# Mutating a minibinder against a DUF4426 protein

The target is a DUF4426 domain-containing protein from Pseudomonadota.

Target sequence: MKYLLTLLISLWVSQAQAQQSERFDQFELHYSIVYTTFLTAEIAAEFGIPRGKDKAMLTLSVRDADAGDIEGRPMAIEGKTWDLITGGDMKVKEVKEGRATYYLVPFEFLDREYRFFEFTFTPEGSEKAYKYKFQTQLWRQE

Starting binder: SNMTIREKLKEILREGAENLKNEEGFSDEEIAAALKNSLAVVDGFSDEEVEEAYRHYERKLREQ

All structures and outcomes here are a model's predictions, plausible but untested by experiment.

## Step 1: L35P/Y57E

Binder L35, in helix 2, grazes target L84, while Y57, in helix 3, rests against target D83, I85 and L110. L35P/Y57E weakens predicted binding, so the starting design remains the incumbent. The model finds no reliable placement for this variant. Proline may disrupt the helix and glutamate may repel target D83, but their effects cannot be separated.

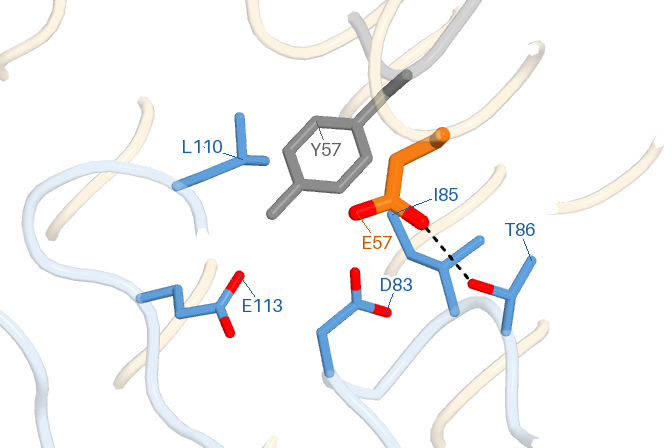
Y57E, with the old side chain gray, the new one orange, and target D83, I85, T86, L110 and E113 blue. Here and below, any dashes link polar atoms that lie close in one sampled model; the text follows the consensus of the predictions, so the two can differ.

## Step 2: I12M

Binder I12, in helix 1, leans on target I85. With I12M, modelled binding improves greatly, and the mutation is carried forward. Methionine keeps the same partner, and binder Y57 gains a hydrogen bond to target D83. A flexible, unbranched side chain may fit better here, though the contacts hardly explain so large a gain.

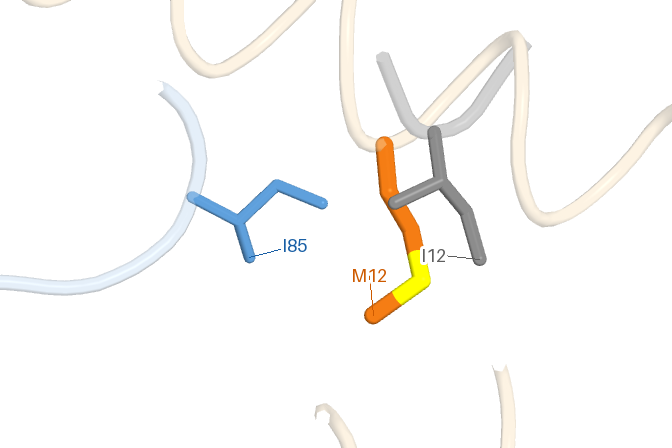
I12M beside target I85.

## Step 3: L20M/S38T

Binder L20, in helix 1, contacts target W82 and L84; S38, in helix 2, brushes target L84 and Y114. Consider L20M/S38T, which is expected to worsen binding and is dropped. Methionine trades target W82 for F116, and threonine settles against target L84. Either the lost tryptophan contact or threonine's modest helix propensity could be responsible.

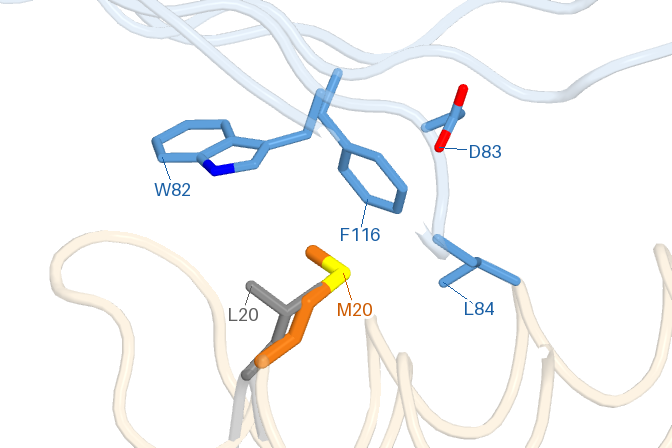
L20M among target W82, D83, L84 and F116.

## Step 4: E24S

Binder E24, in the loop after helix 1, only just reaches target E118 and K131. E24S greatly strengthens predicted binding and joins the incumbent. Serine lies against target W82, and binder E23 now both contacts and hydrogen-bonds to that tryptophan. Binder L20 shifts from target L84 to F116, while binder G25 and F26 release target K133 and W82, respectively. A small, neutral residue probably lets the loop resettle around the indole ring.

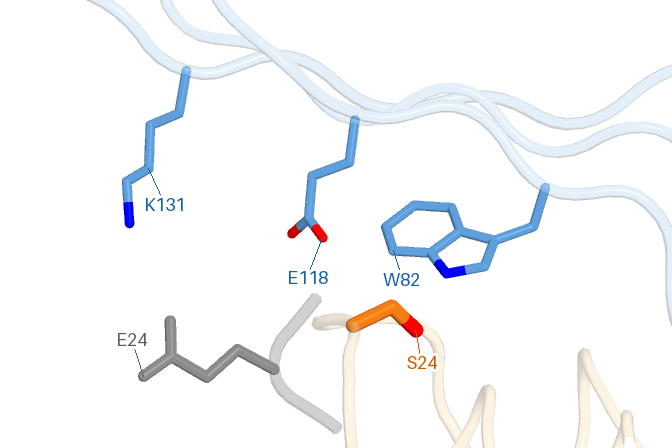
E24S with target W82, E118 and K131.

## Step 5: F26W

Binder F26, in the same loop, covers target strand residues F116, F117, K133 and F134. With F26W, computed binding suffers badly, and the incumbent stands. Tryptophan hydrogen-bonds to target E118 but loses F117, and binder E23 leaves target W82. The larger ring seems to fit poorly, despite new polar contacts from binder G25 and E30 to target K133.

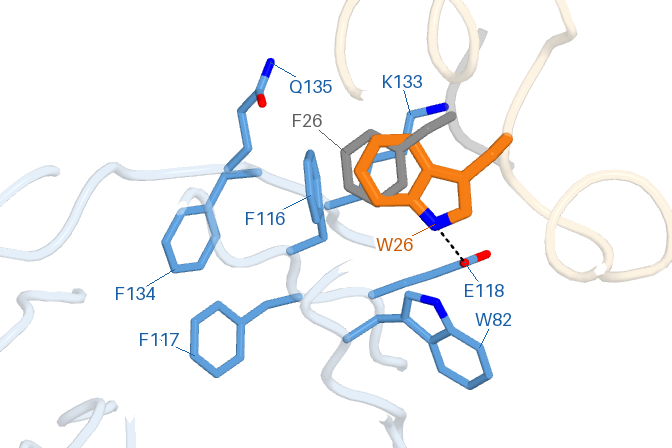
F26W amid target F116, F117, E118, K133 and F134.

## Step 6: E30L/Y57Q

Binder E30, in helix 2, skims target K133 and Q135; Y57 touches target D83, I85 and L110 and hydrogen-bonds to E113. Consider E30L/Y57Q, which sharply worsens modelled binding and is discarded. Leucine meets target F116 and Q135, while glutamine retains only target I85 and L110. Losing both acidic partners may matter, though neither mutation is tested alone.

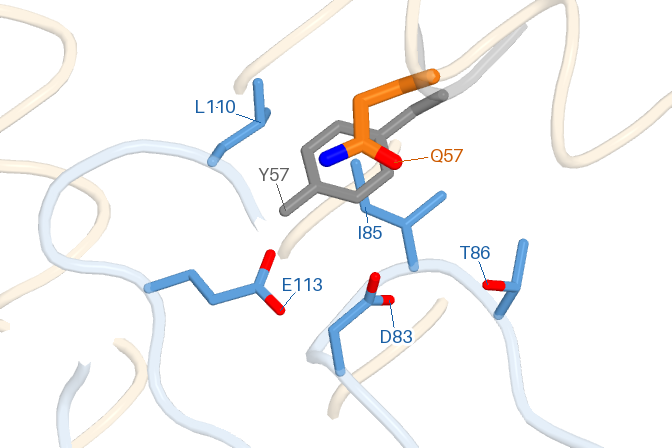
Y57Q near target D83, I85, L110 and E113.

## Step 7: N37E

Binder N37, in helix 2, sits against target Y114 and hydrogen-bonds to it. N37E leaves predicted binding about the same, so asparagine stays. Glutamate preserves both interactions, suggesting that the added charge matters little.

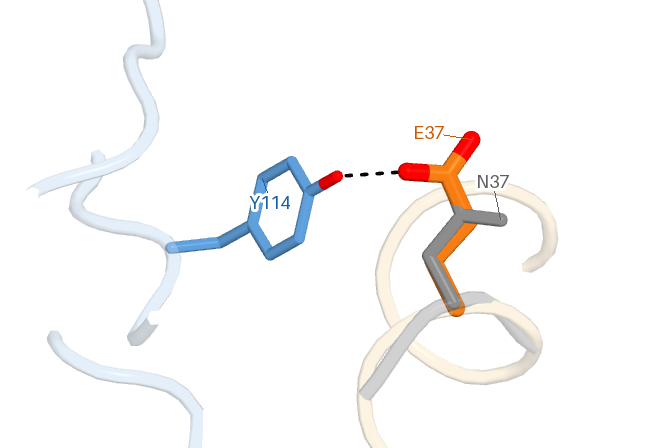
N37E beside target Y114.

## Step 8: S24D

Binder S24 rests on target W82. With S24D, modelled binding suffers heavily, and serine is retained. Aspartate merely grazes target E118, and both it and binder E23 are out of contact with the tryptophan. The loop's contacts resemble those seen with glutamate here, so an acid near target E118 is probably unwelcome, even a short one.

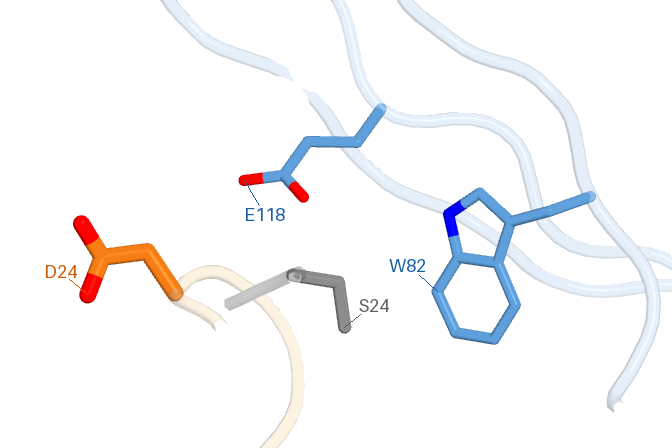
S24D with target W82 and E118.

## Step 9: Q64L

The binder's terminal Q64 lightly touches target T86 and G87. Consider Q64L, which has little effect on computed binding and is not kept. Leucine only brushes target G87, so this position is probably too peripheral to contribute much.

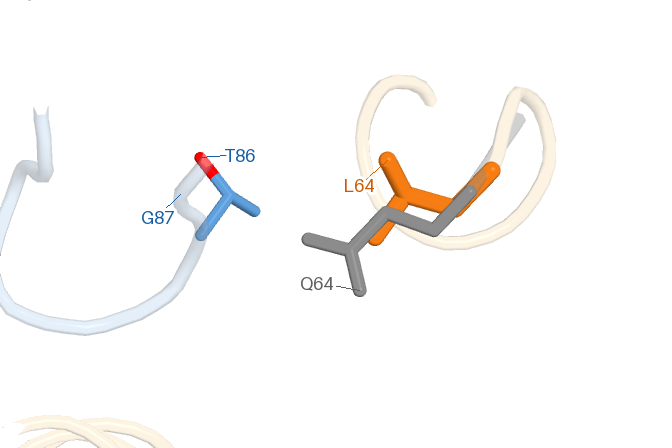
Q64L near target T86 and G87.

## Step 10: E30N/H56K

Binder E30 skims target K133 and Q135, and H56, in helix 3, lies against target E108 and L110. E30N/H56K weakens predicted binding, leaving the incumbent in place. Asparagine hydrogen-bonds to target Q135, but lysine scarcely reaches target D54 and L110, and binder E52 loses its salt bridge to target R140. Looser contact along helix 3 is plausible, though either mutation could be responsible.

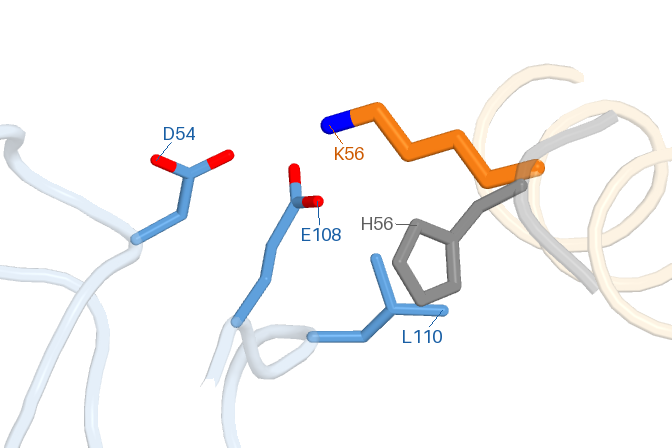
H56K with target D54, E108 and L110.

## Step 11: G44E/Y57K

Binder G44, in helix 2, has no steady partner, while Y57 contacts target D83, I85, L110 and E113. With G44E/Y57K, modelled binding improves, and both mutations enter the incumbent. Glutamate forms a salt bridge with target R112. Lysine bridges target D83 and E113 and still lies along I85 and L110, although target R115 brings a like charge close. Binder K60 switches its salt bridge from target D83 to E108. Better charge pairing is the likely reason, with the credit belonging to the pair.

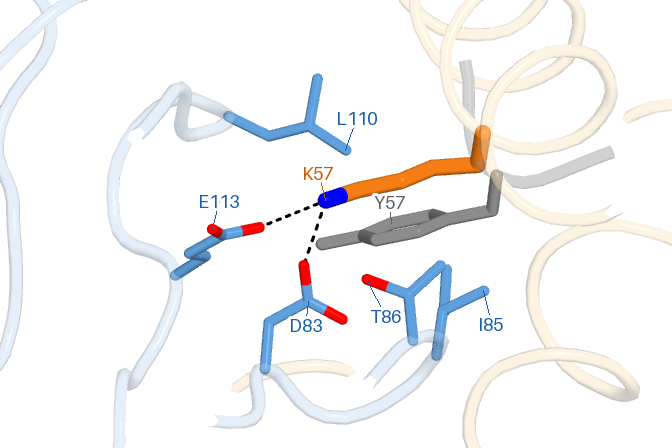
Y57K among target D83, I85, L110 and E113.

## Step 12: S24F

Binder S24 still adjoins target W82. Consider S24F, which is predicted to worsen binding greatly and is rejected. Phenylalanine contacts target K80 and W82, but binder E23 loses target W82 and binder F26 loses target F117. The ring apparently makes room for itself at its neighbours' expense.

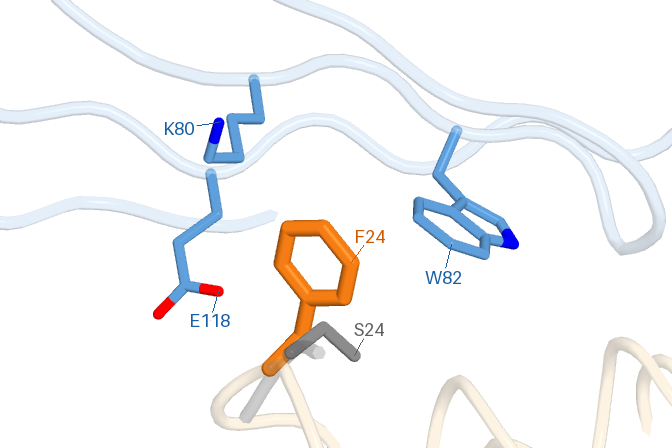
S24F with target K80, W82 and E118.

## Step 13: F45Y

Binder F45, in the loop before helix 3, makes glancing contact with target D111 and R112. F45Y leaves computed binding essentially unchanged and is set aside. Tyrosine adds a hydrogen bond to the backbone of target D111, which perhaps only replaces one to water.

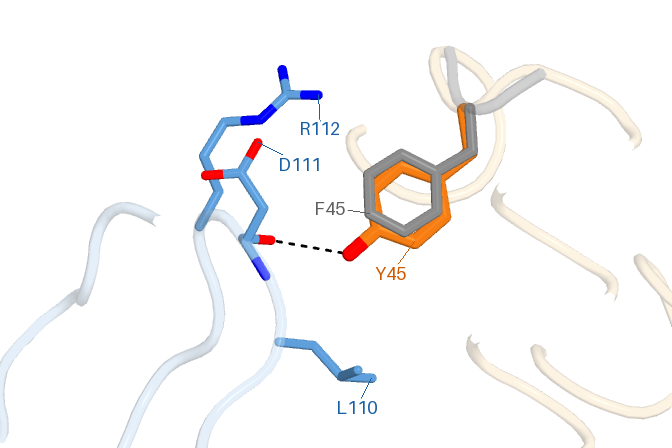
F45Y near target L110, D111 and R112.

## Step 14: V41W

Binder V41, in helix 2, leans on target R112. With V41W, predicted binding is hardly affected, and valine remains. Tryptophan meets the same arginine, its extra surface apparently finding little else to bury.

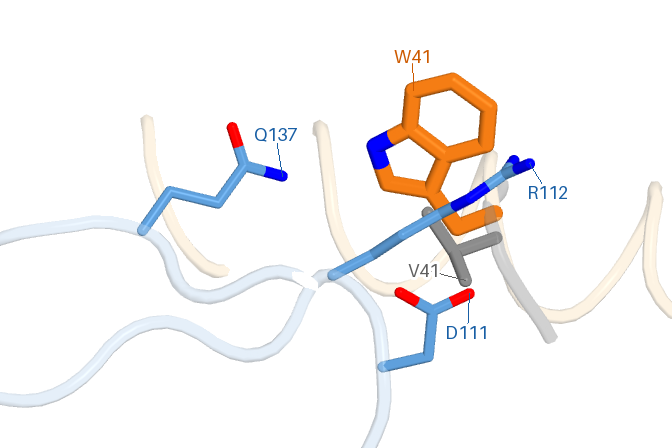
V41W with target D111, R112 and Q137.

## Step 15: S24Y

The incumbent's S24 sits against target W82. Consider S24Y, which makes modelled binding much worse and is dropped. Like phenylalanine, tyrosine reaches target K80 and W82, while binder E23 and F26 lose target W82 and F117, respectively. Bulk again looks like the problem.

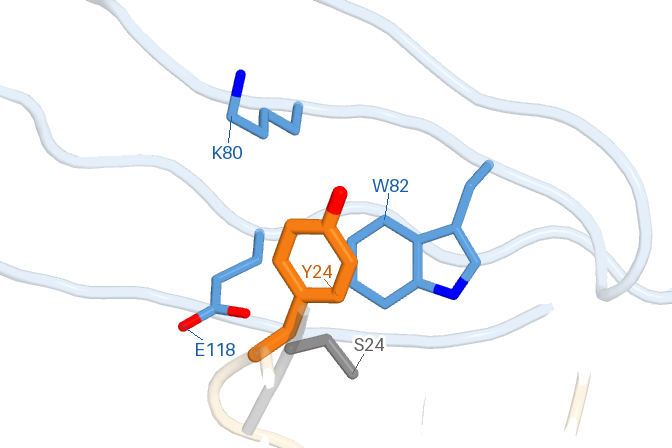
S24Y beside target K80, W82 and E118.

## Step 16: F26W

Binder F26 still covers target F116, F117, K133 and F134, now in a design carrying G44E/Y57K. F26W again greatly weakens predicted binding and is not kept. Tryptophan picks up target Q135 and loses F117. This time binder E23 keeps its hold on target W82, which points to the ring's own fit as the cause.

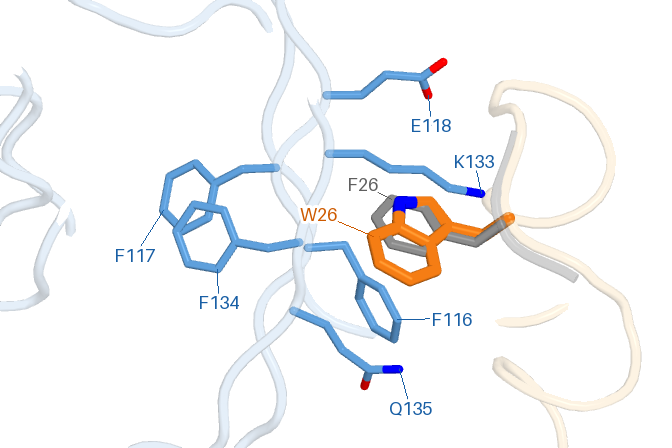
F26W among target F116, F117, K133, F134 and Q135.

## Step 17: F26I

F26I replaces the binder ring spanning target F116, F117, K133 and F134 with a branched aliphatic group. Computed binding suffers severely, so phenylalanine stays. Isoleucine touches only target W82 and F116, and binder E23 disengages from the tryptophan. Hydrophobicity without the ring's shape and reach seems insufficient.

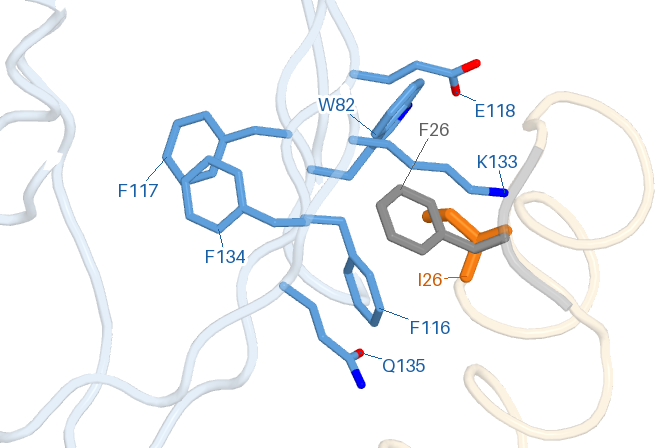
F26I with target W82, F116, F117, K133 and F134.

## Step 18: F26I/E44D

Binder F26 occupies that same strand patch, and E44 pairs with target R112. Consider F26I/E44D, which is expected to worsen binding greatly and is discarded. Isoleucine again reaches only target W82 and F116, and the shorter aspartate loses the salt bridge. Since F26I alone is very costly, the effect of E44D is uncertain.

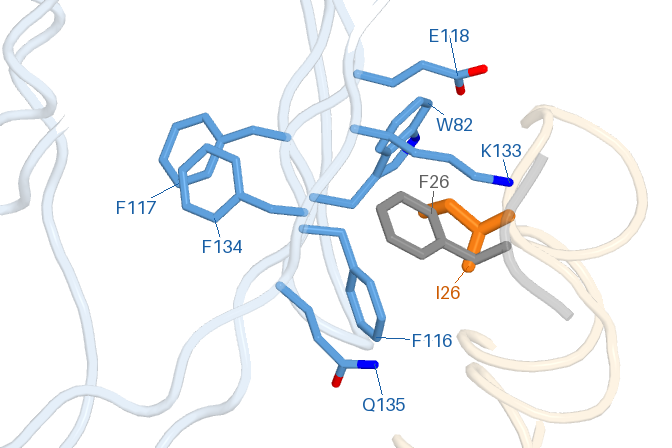
F26I amid target W82, F116, F117, K133 and F134.

## The final design and what the target wants

The best design is I12M/E24S/G44E/Y57K, predicted to bind far better than the start, with a confidently modelled interface.

Final binder: SNMTIREKLKEMLREGAENLKNESGFSDEEIAAALKNSLAVVDEFSDEEVEEAYRHKERKLREQ

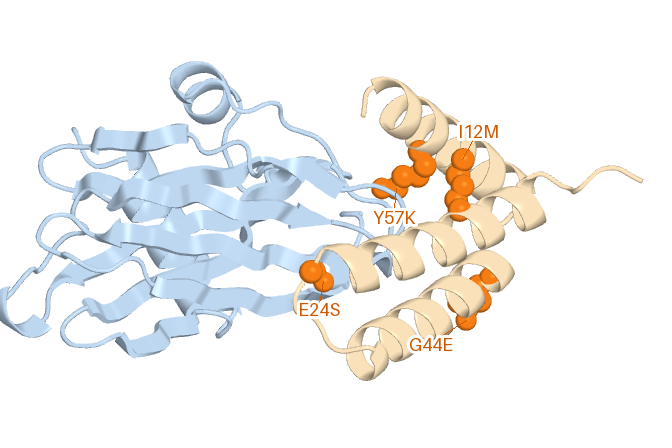
The final complex, with the target pale blue, the binder pale orange and side chains that differ from the start as orange spheres.

The predictions most clearly favor a precise fit in the binder's first loop: a small, neutral serine at 24, with E23 alongside, against target W82, and phenylalanine at 26 across target F116, F117, K133 and F134. They also favor methionine at 12, which joins binder L13 and L61 around target I85.

Elsewhere they favor complementary charges, with binder E44 facing target R112 and binder K57 between target D83 and E113, though these are supported only as a pair. Binder positions 37, 41, 45 and 64 tolerate the substitutions tried without benefiting.

They disfavor acids or large aromatics at binder position 24, and tryptophan or isoleucine at 26. More tentatively, because the evidence comes from double mutations, they argue against proline at 35, glutamate or glutamine at 57, and giving up the contacts of binder L20 and H56.